Engineer: What is the target?

Analyst: It is CdiI, a ribonuclease toxin immunity protein from Paenibacillus, possibly just one domain of it. The site combines an exposed strand edge, nearby hydrophobic side chains and several acidic residues.

Engineer: The target sequence is: MLSQITDKKTQQELMERFFWFIGDGYFLDALHAYKKGEGFGIESIACLFHDEFQPWEETYFGNSGVAYIEEQDPYEESLMFVMNYQEFYRHLQQNSDKYLIKFPQKKIEVEECLNAYREKFNINDLSKE

The starting design, a 63-residue minibinder, is: GAPYVVRTLGLSDEQLRRIVRAFPDSLARQGLAIDDEDEQVAAVRERGAVKLNDYSMARELLR

This is the structural model for those sequences.
Amino acid sequence: MLSQITDKKTQQELMERFFWFIGDGYFLDALHAYKKGEGFGIESIACLFHDEFQPWEETYFGNSGVAYIEEQDPYEESLMFVMNYQEFYRHLQQNSDKYLIKFPQKKIEVEECLNAYREKFNINDLSKE
Amino acid sequence: GAPYVVRTLGLSDEQLRRIVRAFPDSLARQGLAIDDEDEQVAAVRERGAVKLNDYSMARELLR
Repeated sequence: MLSQITDKKTQQELMERFFWFIGDGYFLDALHAYKKGEGFGIESIACLFHDEFQPWEETYFGNSGVAYIEEQDPYEESLMFVMNYQEFYRHLQQNSDKYLIKFPQKKIEVEECLNAYREKFNINDLSKE
Repeated sequence: GAPYVVRTLGLSDEQLRRIVRAFPDSLARQGLAIDDEDEQVAAVRERGAVKLNDYSMARELLR
């Protein structure tokens, strides 16, 4: 069973939980996957692109976008939050900023991954607030 | 195929056997190409976490 999350606070918590599981150790691995349009999962939670899902699957959300999905205990619904590529880019920027506070020496590698993502998905970087 | 990281200390021996049988190339890339399956399961558990190359397949094997 699947629960689509529409509450903004719960959506924020799911994003934060994913990057908390990713931690410092897997953040760059995740960025290198995302710049190629590949998802990344850890334990019971993942951030996956649309092409990971087939049309007959309950988790299918169409031919575009990215989703966080968290599997719960066997008797509870999985949680899912779907976003477009622009919204996911904002998540990548926010978490990259946090990462670079701790690891400023990684700035060039992080910026190259973010630039590759923008080029792949036609993201306009100038719309930053 | 999305990359997937699983922590191995909480997994059963049967779950680990399924993983080592399904992901020989992923494990080889992490220095875990071991001929004896029981030794491989032990080494994978001791590593604490492994990276696999297919999220959907890994989650299905762990259910």

How do they fit together?

Analyst: All structures and binding outcomes here are computed, with no experiment behind them. The binder's P3, Y4, V5 and R7 run along the target's F40 to E43, pairing backbones with G41 and E43. In the binder's fourth helix, Y55 rests against the target's A46 and L48, while R59 and the nearby R63 form salt bridges with the target's E71. Each variant is compared with the template, the best design up to that point.

Engineer: What happens with R to M at position 7 and R to E at position 29 of the binder?

Analyst: Computed binding goes up, and this becomes the template. In the binder's first strand, M7 gives up arginine's salt bridge to the target's E43, keeps the backbone hydrogen bond and adds contact with I42. Hydrophobic packing may be worth more here than charge. Binder position 29 has no lasting contact either way, though its contribution cannot be separated.

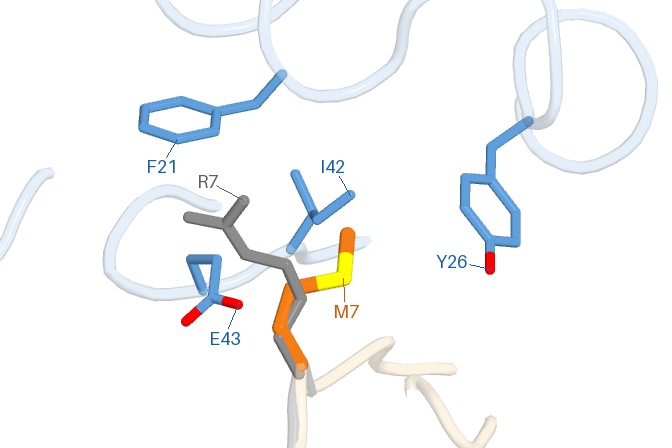
R to M at position 7 near the target's F21, Y26, I42 and E43, with the old side chain gray, the new one orange and target residues blue. The close-ups each come from a single predicted structure, whose polar contacts are dashed; the text follows the consensus of the predictions, so the two can differ.

Engineer: And M to N at position 7 with R to V at position 63?

Analyst: That comes out behind in the prediction. The short, polar N7 loses the target's I42 and only grazes E43, while V63 cannot make a salt bridge to E71. The binder's Y4 and R59 also lose some contact with the target's E43, although its P3 picks up A33. Either mutation could be responsible.

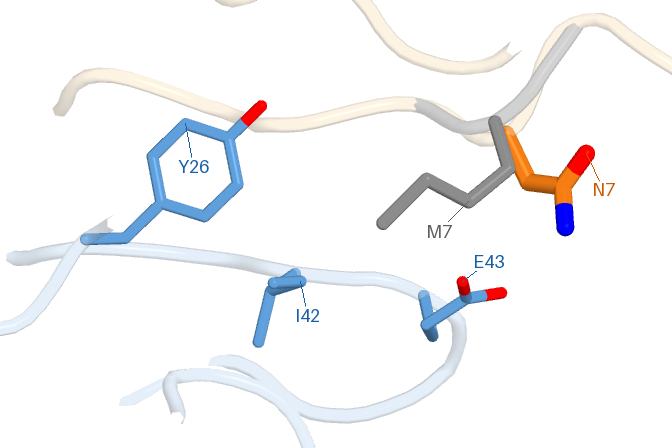
M to N at position 7, with the target's Y26, I42 and E43.

Engineer: What about V to N at position 5 and R to K at position 59?

Analyst: The variant is predicted to bind much more weakly, with no reliable placement on the target. The binder's V5 normally nestles among the target's Y26, F40 and I42, an oily setting for a polar amide. Lysine keeps the charge of R59 but may not reproduce its bonds to the target's E43 backbone and E71.

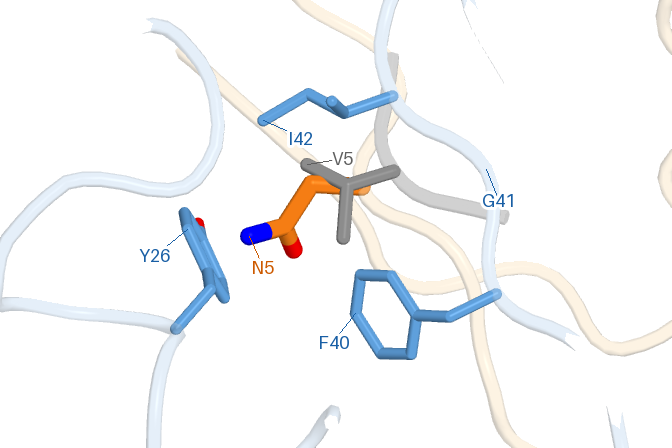
V to N at position 5, overlaid on the template's pose, by the target's Y26, F40, G41 and I42.

Engineer: How do A to R at position 2 and Y to W at position 55 fare?

Analyst: Computed binding drops sharply, and the arrangement becomes uncertain. In the template, A2 lies against the target's G39 and Y55 against A46 and L48. Both replacements are larger, so crowding is plausible at either spot.

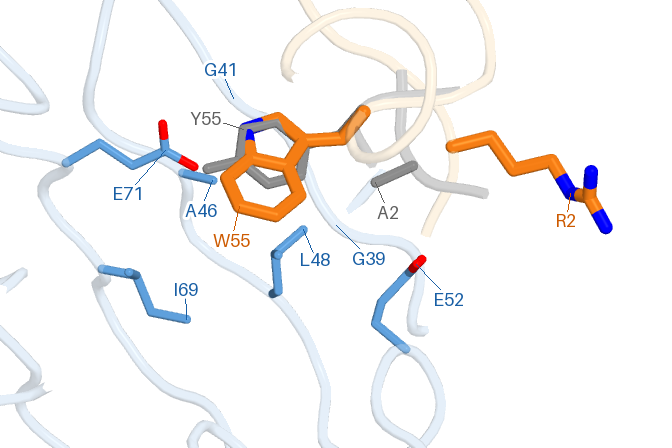
Y to W at position 55 and A to R at position 2, with the target's G39, A46, L48 and E52.

Engineer: Take Y to F at position 55 with R to Q at position 63.

Analyst: This pair is predicted to bind more weakly. F55 still meets the target's A46 and L48, but neutral Q63 loses the salt bridge to E71. That loss is the visible explanation, though the missing tyrosine hydroxyl could matter too.

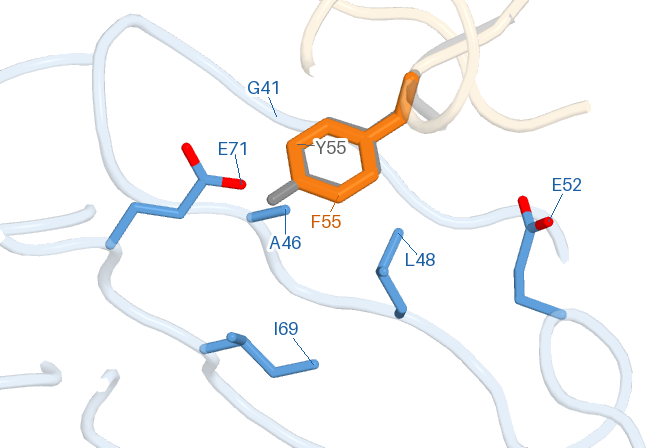
Y to F at position 55, near the target's A46, L48 and E71.

Engineer: What of A to Q at position 2 and V to L at position 5?

Analyst: They are predicted to be very damaging, leaving no trustworthy pose. Leucine is hydrophobic like valine, but its longer shape may fit poorly among the target's Y26, F40 and I42. Glutamine also adds bulk beside the target's G39.

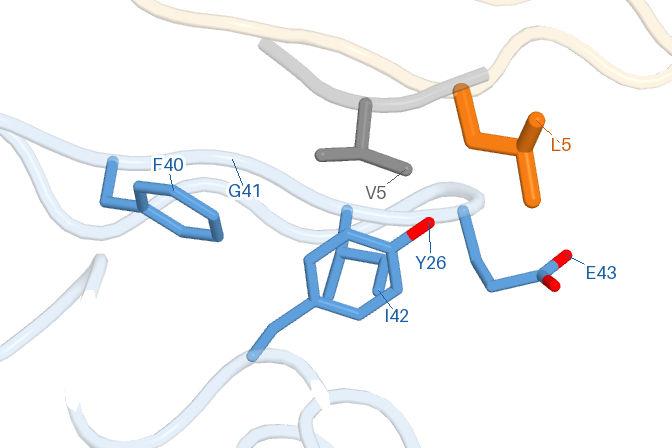
V to L at position 5, among the target's Y26, F40 and I42.

Engineer: Suppose we have V to T at position 5 and K to S at position 51.

Analyst: The variant falls far behind in the prediction and cannot be placed with confidence. Threonine has valine's shape but brings a hydroxyl to a hydrophobic patch. In the binder's second strand, serine probably lacks the reach of K51, which brushes the target's D29 and F40.

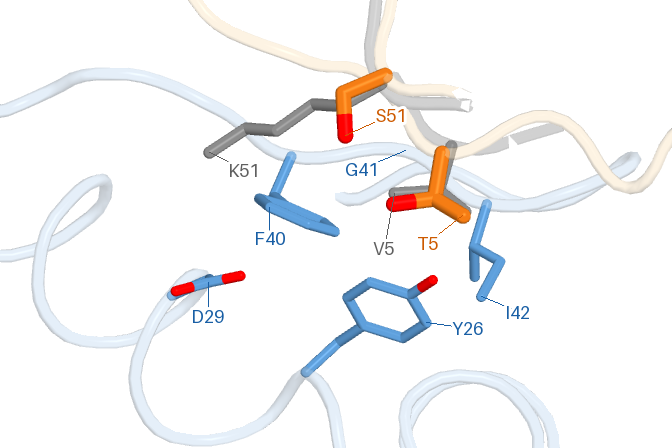
V to T at position 5 and K to S at position 51, overlaid on the template's pose, with the target's Y26, D29, F40 and I42.

Engineer: And M to Y at position 7 with A to M at position 49?

Analyst: Computed binding goes down steeply, with the docking unresolved. A rigid ring replaces the flexible methionine beside the target's I42, and a long side chain replaces an alanine that just reaches the target's Y26. There may be too little room for one or both.

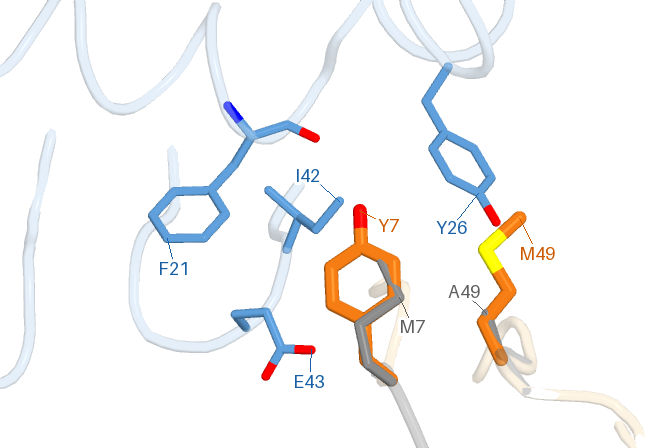
M to Y at position 7 and A to M at position 49, overlaid on the template's pose, near the target's F21, Y26, I42 and E43.

Engineer: What do A to V at position 2 and S to L at position 56 do?

Analyst: Much weaker binding is predicted, without a dependable pose. Branched valine might disturb the binder's approach to the target's G39 and its backbone bond to E52. The binder's S56 has no persistent contact in this template, so contacts say little about the leucine.

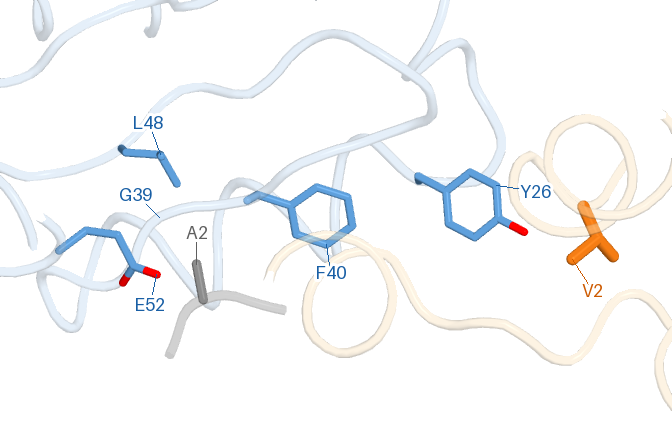
A to V at position 2, overlaid on the template's pose, near the target's G39, F40 and E52.

Engineer: How about D to Y at position 54 and R to H at position 59?

Analyst: The combination is predicted to be severely damaging, and its position is unclear. Histidine is shorter than arginine and mostly neutral, so it probably cannot hold both the target's E43 backbone and E71. The binder's D54, in a loop, has no regular partner on the target to lose.

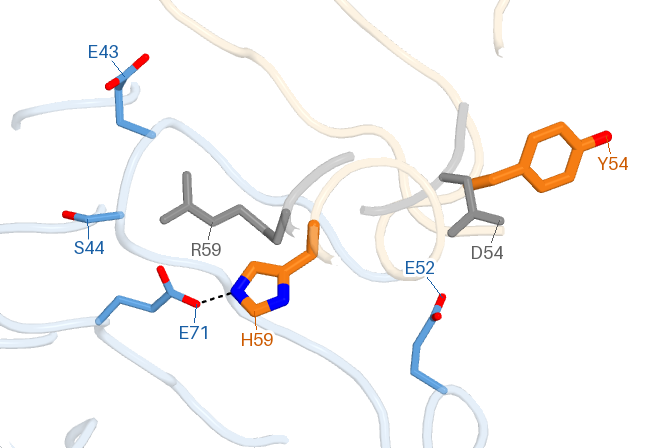
R to H at position 59 and D to Y at position 54, with the target's E43, S44, E52 and E71.

Engineer: What happens with G to N at position 10 and Y to R at position 55?

Analyst: This variant is predicted to bind more tightly and becomes the template. R55 keeps the contacts with the target's A46 and L48 and adds a salt bridge to E71, while the binder's R63 loses its own. Arginine seems to suit the spot by offering a hydrocarbon stem and a charged tip. Binder loop position 10 stays off the target, but an indirect effect remains possible.

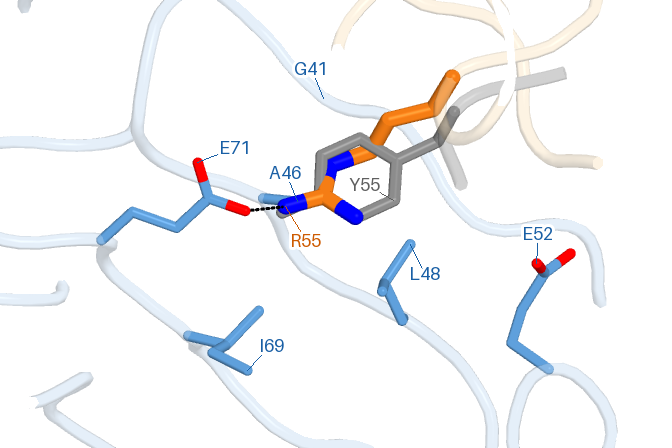
Y to R at position 55, by the target's A46, L48 and E71.

Engineer: And V to L at position 5 with K to Q at position 51?

Analyst: Computed binding plunges, and no pose is convincing. Leucine again changes the shape facing the target's Y26, F40 and I42. In this template K51 lies against the target's F40 and forms a salt bridge with D29, which glutamine cannot supply, so both mutations are suspect.

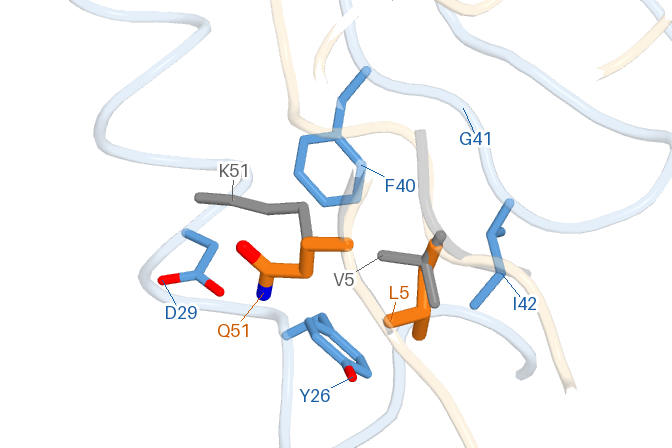
V to L at position 5 and K to Q at position 51, overlaid on the template's pose, with the target's Y26, D29, F40 and I42.

Engineer: Consider Y to F at position 4 and M to D at position 7.

Analyst: They come out behind in the prediction. F4 still lies along the target's G41 to E43 but lacks the hydroxyl to bond with the E43 backbone. D7 loses the target's I42 and puts negative charge beside E43. The binder's R55 also loses its bridge to E71, and R59 its bond to the E43 backbone.

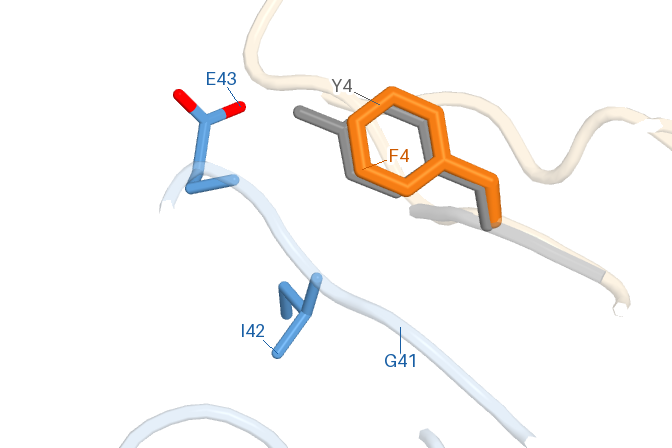
Y to F at position 4, alongside the target's G41, I42 and E43.

Engineer: What about G to R at position 1 and M to N at position 7?

Analyst: Computed binding goes down. N7 keeps the backbone bond to the target's E43 but loses the packing against I42 and E43. R1 merely skims the target's D51 and E52, and the binder's A2 loses its backbone bond to E52.

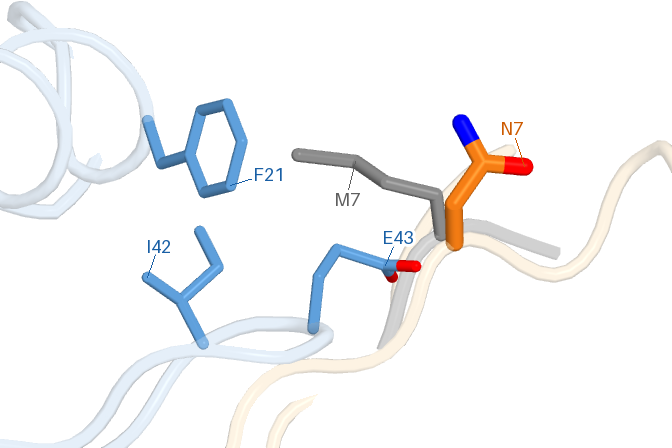
M to N at position 7, near the target's F21, I42 and E43.

Engineer: And G to R at position 1 with M to R at position 7?

Analyst: Weaker binding is predicted here too. R7 holds the target's E43 and gains a hydrogen bond to the F21 backbone, yet misses I42. R1 hardly reaches the target's E52, and the binder's A2 again loses its bond there, so methionine's removal may be only part of the cost.

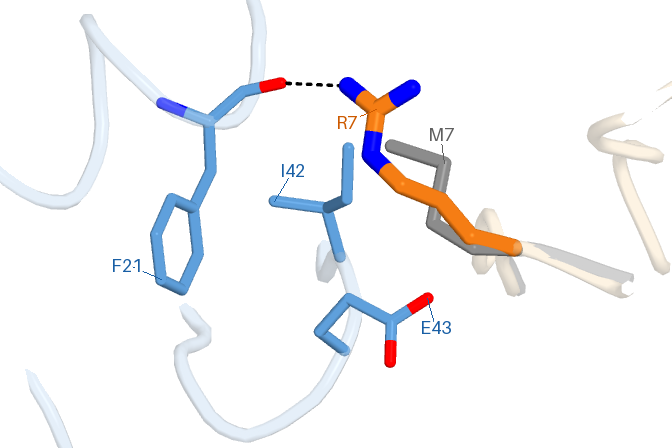
M to R at position 7, with the target's F21, I42 and E43.

Engineer: How do S to P at position 12 and Q to H at position 40 fare?

Analyst: The pair is predicted to be advantageous and enters the template. Neither binder position, one in a loop and one in the third helix, makes sustained contact before or after, so contacts do not explain the gain. Proline might stiffen the loop, but that is conjecture.

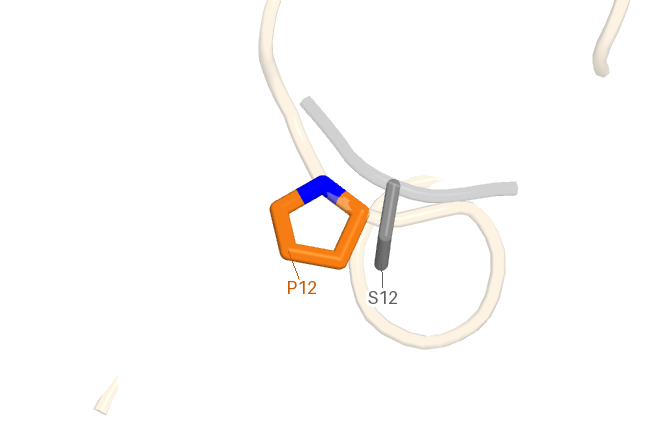
S to P at position 12, with no target residue close enough to show.

Engineer: What do Y to W at position 4 and R to P at position 59 do?

Analyst: The variant lands far behind in the prediction. W4 retains the target's G41, I42 and the bond to the E43 backbone, though it no longer packs against E43. P59 loses both the E43 backbone bond and the E71 salt bridge. Proline may also distort the helix, which would fit the binder's R55 leaving the target's L48.

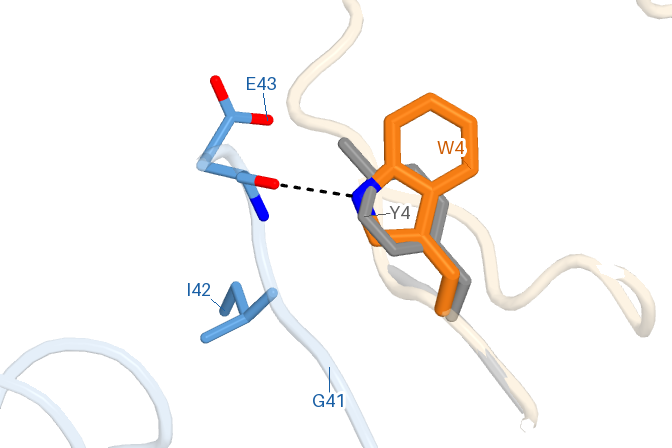
Y to W at position 4, beside the target's G41, I42 and E43.

Engineer: And V to M at position 50 with R to H at position 59?

Analyst: Computed binding falls a long way. Binder position 50 only brushes the target's Y26 with either residue. H59 manages a hydrogen bond to the target's E71, but the salt bridge and the bond to the E43 backbone disappear, making it the likelier cause.

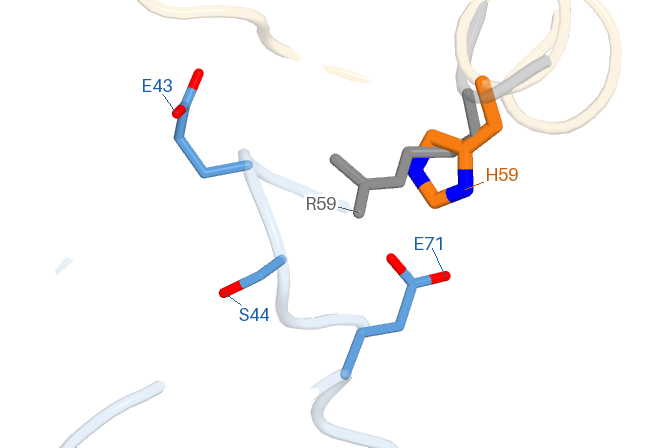
R to H at position 59, with the target's E43, S44 and E71.

Engineer: Which design is best overall?

Analyst: The one carrying M7, N10, P12, E29, H40 and R55. It comes out far ahead of the start in the prediction, with a confidently modelled interface. Its sequence is: GAPYVVMTLNLPDEQLRRIVRAFPDSLAEQGLAIDDEDEHVAAVRERGAVKLNDRSMARELLR

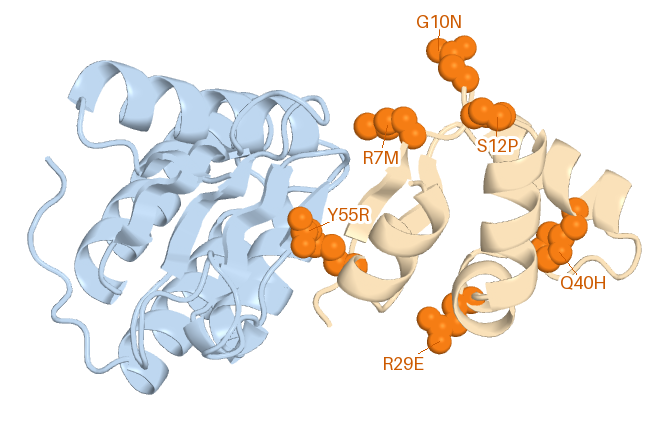
The whole final complex, with the target pale blue, the binder pale orange and side chains that differ from the start as orange spheres.

Engineer: So what does this target want from a binder?

Analyst: The predictions favor a strand paired with the target's G41 and E43, presented by binder positions 3 to 7. They favor P3 against the target's F40, Y4 with its hydrogen bond to the E43 backbone, compact hydrophobic V5 among Y26, F40 and I42, and flexible M7 reaching I42. Small alanines at binder positions 2 and 49 sit against the target's G39 and Y26, and long K51 lies against its F40. From the helix, they favor two arginines bridging to the target's E71, with R55 also covering A46 and L48, and R59 also bonding to the E43 backbone.

They disfavor extra bulk at binder position 2, polar or longer residues at 5, short polar or acidic residues at 7, and giving up K51 or R59. Because the mutations come in pairs, these preferences are inferences, best supported where a position recurs across variants, as 5, 7 and 59 do.